# Redesigning a minibinder for the arginine repressor

The target is the arginine repressor of Bifidobacterium animalis, from a family of bacterial proteins that regulate arginine metabolism.

Target sequence: MSEQTGSESSNGASGVGRPSTRAARLQMVRQLLADNVVTSQAQLSELLAREGFPVTQATMSRDLDEVNAAKTRLADGTIAYAVADQVPLATVPESNGQGRGEQQLAKILTGLVVSVAHASNFVIVHTPAGAAQYVASGIDKHSIDGVLGTIAGDDTILIICSDDTTAGRRAEWMLRISSRS

The binder is a helical miniprotein of 93 residues.

Starting sequence: SNKDIKDLSKEQLKEFIAKLKELKEAVKSEDGKDLKKAKKLIKILAKSYAKYGIDGKEEKEVMIYVLKKAGKKGFLKAIRIMIKLQKELAAAQ

Predicted structure:
């Protein structure tokens, strides 16, 4: 309840809305993204207001960041907001260059990639002992375009790509993002 | 050679899928870590890639490396992904 009344005047909170919490609002955002094809923040803000959670554009942007939502390309080419843990396989982006996902993956990889090699449609990543499962999990979680899956041992990861050209690009990309401070 | 698995014909892909399935069964059926039949089949698979202009040495080295580093369970996962990829490529033709 207090979130709406204690906010900035530009938050657009109505005096007639039911009390709400930030947690309840974020859950509704997740539900709306799961149940609808949402192509803009304005569309999501309108849906959210209909559910009793009017928010400003700034709050909408922060809410999307909080639930870890990003625009993704659906199977039919439509670009829509989705939360990664709710996205069906058919809606996983093919390649959209998401900065947020890449930054998170760069953090995971930094200091943990000892070497990267490319052979056929494979990328071979070496890590410090015991780190391969963690790094491979990070790669799988971020649904990188052209990466079909990973297999990890103790210090070695095999990344299987769709073709040789893709594996070469992914290997070079991984070296680039893992070498950032 | 500069050929890639996506450049293979539907018939060539079916041949490789059959070999990958045979490799999968050999890995599943062998006890312990000896895996003699699986290693022999990996060499045969590499020669089949070379027949169609794909560098089968890289494929062989990668498969043996994965078997060594990811164990039987990890290797079986890799084979399943490779079969799926090649089936999808064949179906797209």
């Amino acid at each position: 309840m207090s979130e709406q009344t204690g906010s900035e005047s530009s938050n657009g909170a109505s005096g007639v809305g039911r009390p709400s919490t930030r947690a309840a609002r974020l859950q509704m955002v997740r539900q709306l993204l799961a149940d609808n094809v949402v192509t803009s923040q304005a569309q999501l803000s309108e849906l959210l207001a209909r559910e009793g959670f009017p928010v400003t554009q700034a709050t909408m942007s922060r809410d999307l960041d909080e639930v870890n939502a990003a625009k993704t390309r659906l199977a039919d080419g439509t670009i829509a907001y989705a939360v990664a843990d709710q996205v069906p396989l058919a809606t996983v982006p093919e390649s959209n260059g998401q900065g947020r996902g890449e930054q998170q993956l760069a953090k995971i990889l930094t200091g943990l990639v000892v070497s990267v090699a490319h052979a056929s449609n494979f990328v071979i990543v070496h890590t410090p002992a015991g780190a391969a499962q963690y790094v491979a999990s990070g790669i799988d979680k971020h649904s990188i375009d052209g990466v079909l899956g990973t297999i990890a041992g103790d210090d070695t990861i095999l990344i299987i790509c769709s073709d040789d050209t893709t594996a070469g690009r992914r290997a070079e990309w991984m070296l680039r993002i893992s070498s950032r401070s | 050679s500069n050929k890639d698995i996506k450049d293979l014909s539907k018939e060539q892909l079916k041949e490789f899928i059959a070999k990958l399935k045979e490799l999968k069964e050999a890995v599943k059926s062998e006890d312990g870590k000896d895996l003699k039949k699986a290693k022999k089949l990996i060499k045969i698979l590499a020669k089949s890639y070379a027949k169609y202009g794909i560098d089968g040495k890289e494929e062989k080295e990668v498969m043996i490396y994965v078997l060594k580093k990811a164990g039987k369970k990890g290797f079986l996962k890799a084979i399943r992904i490779m079969i799926k990829l090649q089936k999808e490529l064949a179906a797209a033709q």

The site on the target spans strands carrying Phe122, Ile124, Leu148, Ile151, Leu158 and Ile160, bordered by polar residues including Ser120, Asp155, Asp163 and Asp164.

All structures and binding outcomes here are computed, and none has been measured. Each mutant changes the binder and is compared with the baseline, the best design so far.

## Lys77Thr and Leu85Phe

Both positions lie in helix 4. The starting design cannot be placed reliably on the target, so their contacts are unknown. Would Lys77Thr with Leu85Phe make the binder better?

Prediction: Probably not; it looks worse. The mutant's placement is also uncertain, leaving no contacts to explain the drop. The starting design remains the baseline.

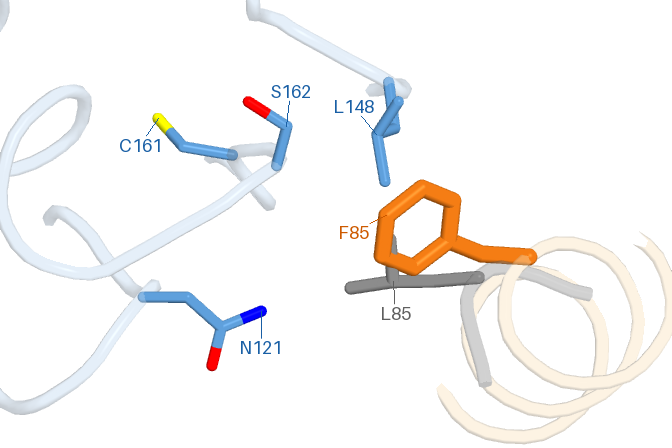
Leu85Phe near target Leu148 and Ser162, with the old side chain in gray, the new in orange and target residues in blue. The close-ups each come from a single predicted structure, whose polar contacts are dashed; the text goes by what most predictions agree on, which may be fewer bonds.

## Glu58Tyr and Tyr65Phe

In helix 3, still without known contacts, an acid becomes aromatic and a tyrosine loses its hydroxyl. Is this pair harmful or helpful to the complex?

Prediction: Helpful. The binder now takes up a credible position, with Tyr58 against target Ala119 and Phe65 against target Thr156. A less polar helix face may suit these strands, though either mutation could be responsible. Both enter the baseline.

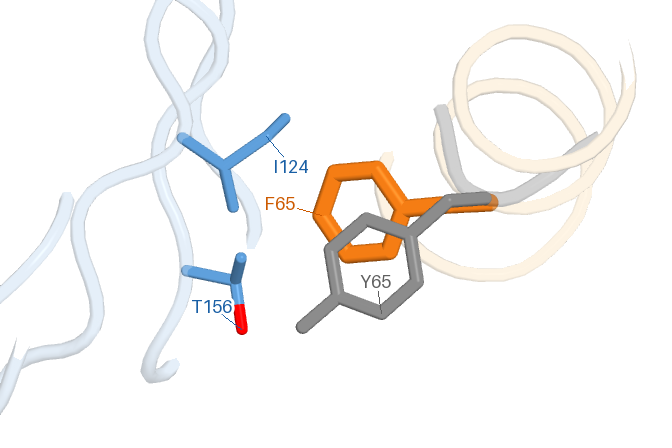
Tyr65Phe with target Ile124 and Thr156, the old binder superimposed on the new pose.

## Glu59Met

Glu59, in helix 3, hydrogen-bonds to target Ser120 and rests against target Phe122. Should Glu59Met be a priority when choosing binders to make?

Prediction: Yes; expected binding rises. Methionine gives up the hydrogen bond but stays against Phe122, whose ring probably prefers a flexible, nonpolar neighbor to a charged one. Met59 is kept.

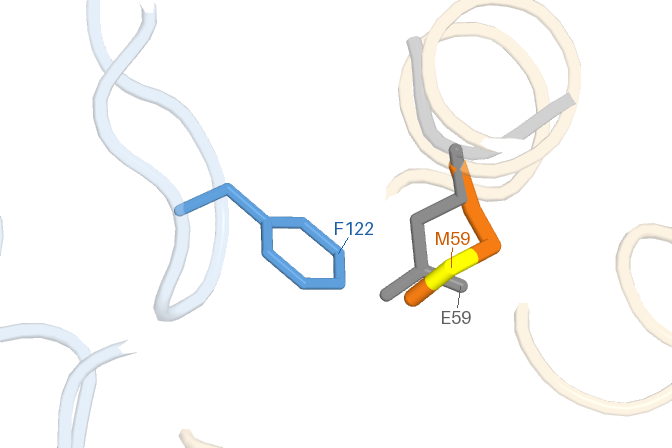
Glu59Met beside target Phe122, the old binder superimposed on the new pose.

## Lys73Asn and Leu85Tyr

In helix 4, Lys73 has no lasting contact with the target, while Leu85 lies against target Leu148 and Ser162. Would this mutant bind better or worse than the baseline?

Prediction: Far worse, so the pair is dropped. Asn73 stays uninvolved. Tyr85 keeps both neighbors and adds a hydrogen bond to the Ser162 backbone, but binder Asp4 loses its packing against target Asp164. The larger ring may fit poorly, though its effect is not isolated.

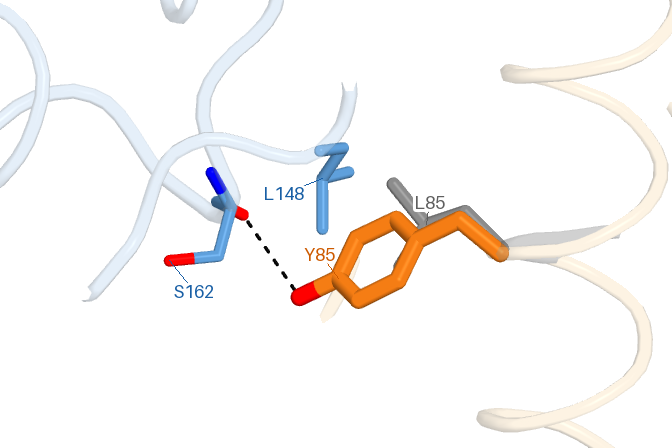
Leu85Tyr with target Leu148 and Ser162, the old binder superimposed on the new pose.

## Asp4Asn and Arg80Lys

Asp4, in the binder's opening loop, touches target Asp163 and Asp164 despite their like charges, and hydrogen-bonds to the Asp164 backbone. Arg80, in helix 4, has no regular target partner. Would these mutations be expected to raise or lower binding?

Prediction: Lower it, most likely, and the baseline stands. Asn4 retains only the packing against Asp164, Lys80 stays uninvolved, and binder Tyr58 picks up target His118. The lost loop contacts may outweigh the relief from repulsion, but Arg80Lys could also contribute.

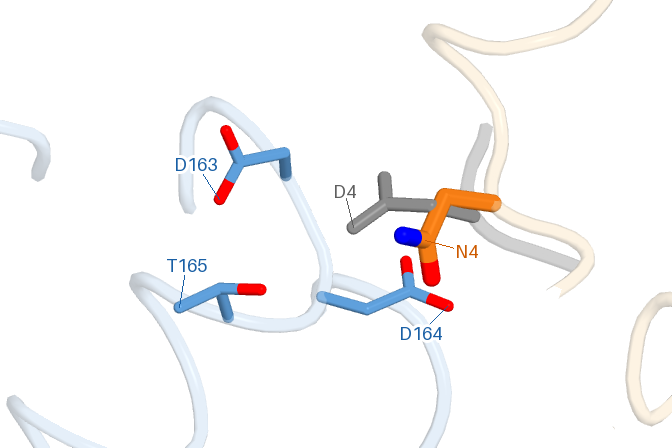
Asp4Asn beside target Asp163, Asp164 and Thr165.

## Asp4Ser and Ile54Gln

Here Asp4, next to the same two target aspartates, changes along with Ile54, a loop residue that grazes target Ser120. Would Asp4Ser with Ile54Gln improve the binder?

Prediction: Probably not; it looks about the same, and neither is kept. Ser4 only brushes target Asp164, and Gln54 finds no consistent partner. Aspartate thus seems replaceable at position 4, unless the two mutations offset each other.

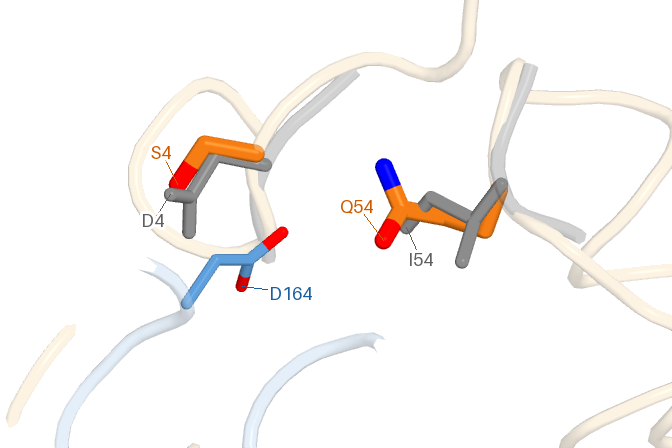
Asp4Ser and Ile54Gln with target Asp164, the old binder superimposed on the new pose.

## Lys6His and Phe65Asn

Lys6, in the opening loop, leans on target Asp163, and Phe65, in helix 3, meets target Thr156. Does this pair of mutations help or harm the complex?

Prediction: It harms it greatly and is discarded. The binder can no longer be placed with confidence. Losing a positive charge beside an acidic patch, or an aromatic surface over the strands, could each account for that.

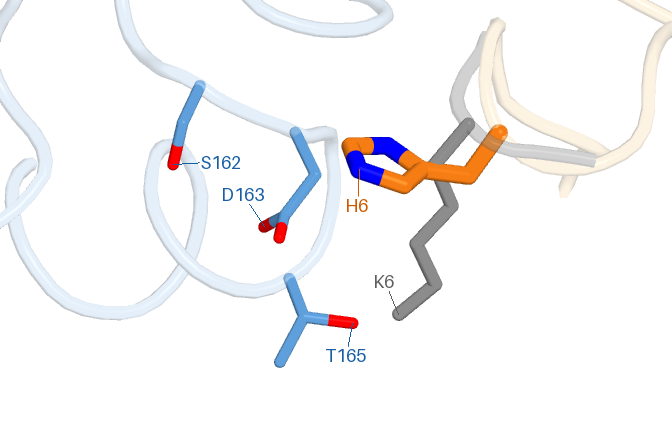
Lys6His near target Ser162, Asp163 and Thr165.

## Phe16Leu

Phe16 sits in helix 1, without sustained contact with the target. Would the Phe16Leu mutant bind better or worse than the baseline?

Prediction: Better, and it becomes the baseline. Leu16 does not engage the target either, but a backbone hydrogen bond appears between binder Ile5 and target Asp164. The effect is presumably indirect, perhaps through repacking within the binder.

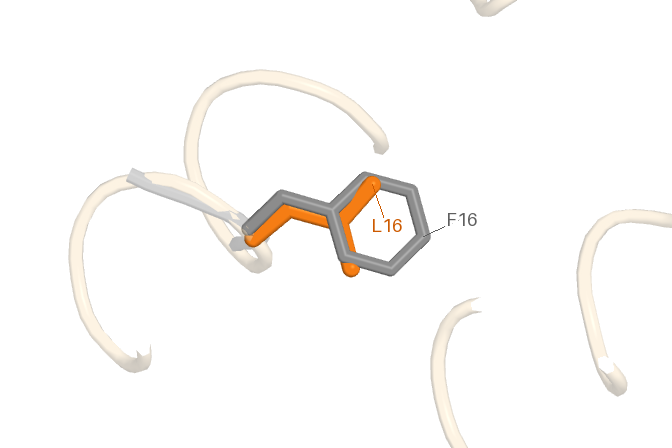
Phe16Leu, with no target residue close enough to draw.

## Ala78Val

Ala78, in helix 4, sets its methyl group against target Ile151. Does Ala78Val deserve priority?

Prediction: No; modelled binding falls, so alanine stays. Valine touches target Leu158 and Ile160 as well as Ile151, but more contact need not mean a better fit. Its branched side chain may crowd the interface, and it is less suited to a helix.

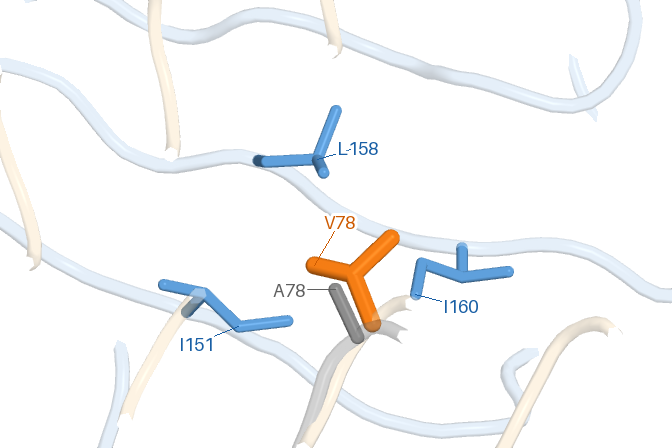
Ala78Val among target Ile151, Leu158 and Ile160.

## Lys77Phe

Lys77, in helix 4, forms a salt bridge with target Asp140, hydrogen-bonds to the backbone of target Thr150 and lies along target Ile151. Would Lys77Phe be expected to raise or lower binding?

Prediction: Lower it sharply, most likely, so lysine stays. The mutant has no dependable position on the target. A phenyl ring can replace neither polar interaction, which plausibly explains the loss.

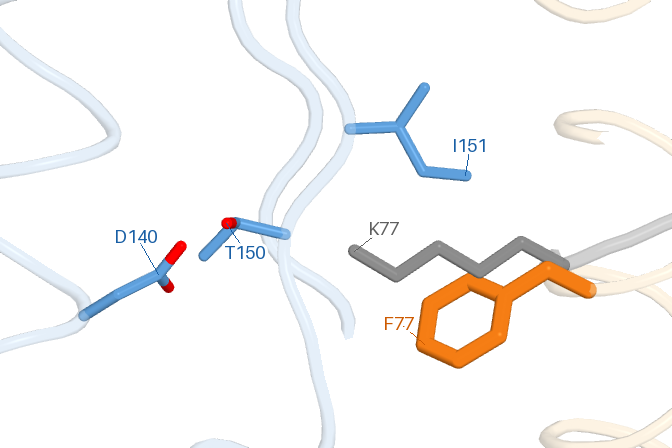
Lys77Phe with target Asp140, Thr150 and Ile151.

## Tyr58Trp

Tyr58, in helix 3, rests on target Ala119. Would the larger ring of Tyr58Trp make the binder better?

Prediction: Probably not; it looks about the same, and the baseline holds. Trp58 spreads over target His118, Ala119 and Ile124 and hydrogen-bonds to the Ala119 backbone, while binder Met82 reaches target Ile160. The contacts do not explain why these additions bring no benefit.

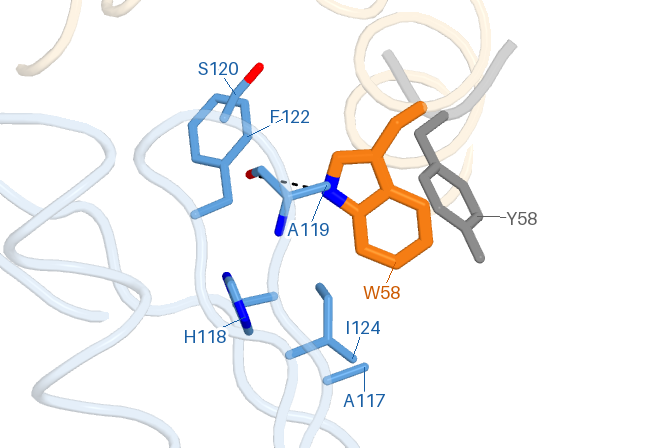
Tyr58Trp with target residues including His118, Ala119 and Ile124.

## Asp4Asn and Leu85Thr

Asp4, still beside the target's aspartates, now hydrogen-bonds to the backbones of target Asp164 and Thr165. Leu85 contacts target Leu148 and Ser162 from helix 4. Is replacing both harmful or helpful?

Prediction: Very harmful, and neither mutation is kept. The binder's placement becomes uncertain. Short, polar threonine may cover leucine's patch poorly, though Asp4Asn could share the blame.

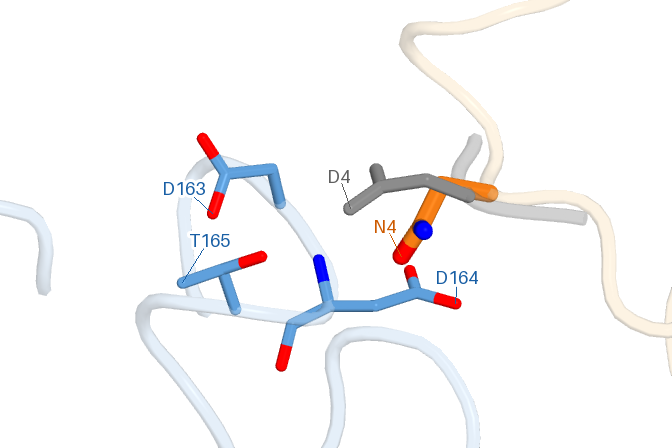
Asp4Asn near target Asp163, Asp164 and Thr165, the mutant superimposed on the baseline's pose.

## Asp4Gln and Gly74Met

Asp4 holds those same backbone hydrogen bonds, while Gly74, in helix 4, only just reaches target Ile151. Should this pair of larger side chains be prioritized?

Prediction: No; expected binding falls steeply, and the baseline stands. Met74 settles against Ile151, Gln4 keeps its contact and hydrogen bond with target Asp164, and binder Lys6 gains a salt bridge to target Asp163. However, binder Ile5 loses its contact with target Asn121 and its hydrogen bond with Asp164, and binder Leu85 leaves target Ser162. Added bulk at either position may disturb how the binder sits.

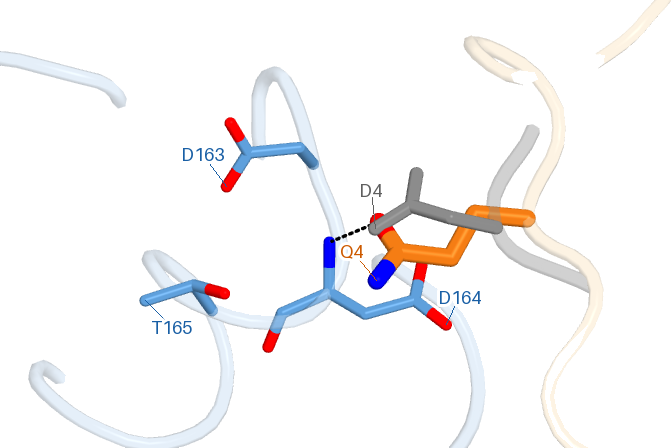
Asp4Gln with target Asp163, Asp164 and Thr165, the old binder superimposed on the new pose.

## Leu85Val

Leu85, the helix 4 partner of target Leu148 and Ser162, now changes alone. Would Leu85Val bind better or worse than the baseline?

Prediction: Far worse, so leucine stays. Valine touches the same residues, so a lost partner is not the explanation. Leucine's reach, shape and preference for helices may all matter, consistent with the poorer double mutants carrying Phe, Tyr or Thr here.

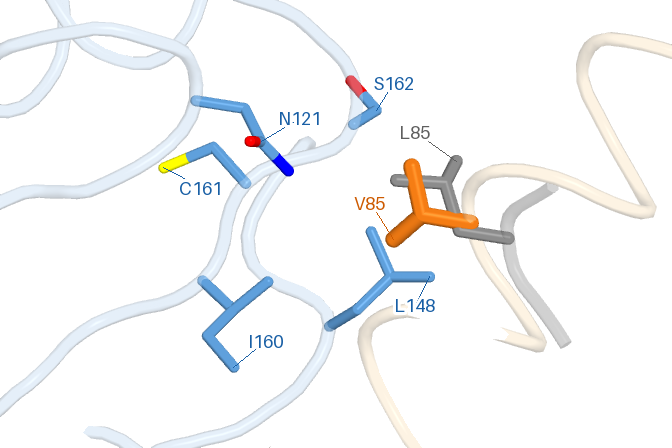
Leu85Val with target residues including Leu148, Ile160 and Ser162.

## Tyr58Glu and Ala70Asn

In helix 3, Tyr58 rests on target Ala119, and Ala70 skims target Ile151 and Ala152. Would restoring Glu58 and introducing Asn70 be expected to raise or lower binding?

Prediction: Raise it, most likely, and both are kept. Glu58 still meets Ala119 and hydrogen-bonds to the side chain and backbone of target Ser120. Asn70 nestles against Ile151 and hydrogen-bonds to the Ala152 backbone. The binder shifts, bringing its Phe65 onto target Ile124 and taking its Val62 off target Leu158. Polar anchors at two separate points may seat the helix better, though neither mutation is tested alone.

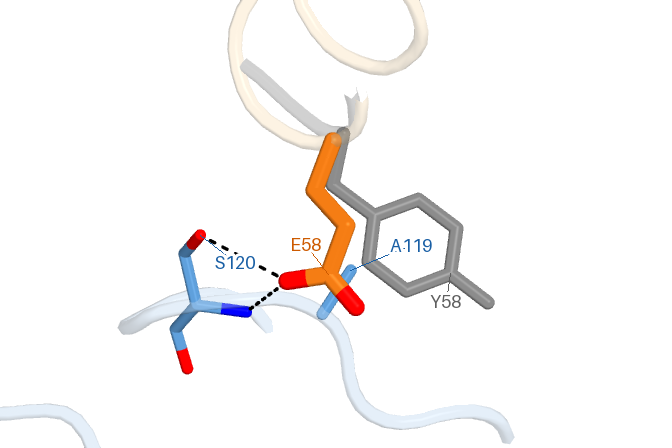
Tyr58Glu with target Ala119 and Ser120, the old binder superimposed on the new pose.

## The resulting design

The best design carries Phe16Leu, Glu59Met, Tyr65Phe and Ala70Asn, with position 58 back at glutamate. It is predicted to bind far better than the start, through a confidently modelled interface.

Final sequence: SNKDIKDLSKEQLKELIAKLKELKEAVKSEDGKDLKKAKKLIKILAKSYAKYGIDGKEMKEVMIFVLKKNGKKGFLKAIRIMIKLQKELAAAQ

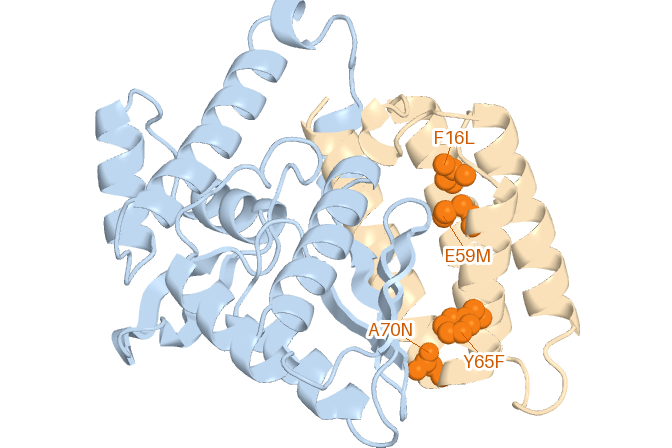
The final complex, with the target in pale blue, the binder in pale orange and side chains that differ from the start as orange spheres.

## What this target wants from a binder

The predictions favor a nonpolar face on helices 3 and 4, laid over the target's strands. Binder Met59, Val62 and Met82 gather around target Phe122, Phe65 covers target Ile124 and Thr156, Val66 meets target Leu158, and Ile81 reaches target Leu148 and Ile160. Shape appears to matter too, since alanine at 78 and leucine at 85 are both preferred to valine.

Around that face, the favored design places polar side chains where they have partners: Glu58 with target Ser120, Lys69 with target Asp155, and Asn70 and Lys77 with the target backbone at Ala152 and Thr150, respectively. Binder residues 4 to 6 lie along the acidic edge at target Asp163, although Asp4 may be replaceable by serine. Away from the interface, leucine is favored over phenylalanine at binder position 16.

The predictions argue most clearly against replacing Lys77 with phenylalanine or shortening Leu85. They also discourage adding bulk merely to touch more of the target, which brings no gain at position 58 and a loss at 78.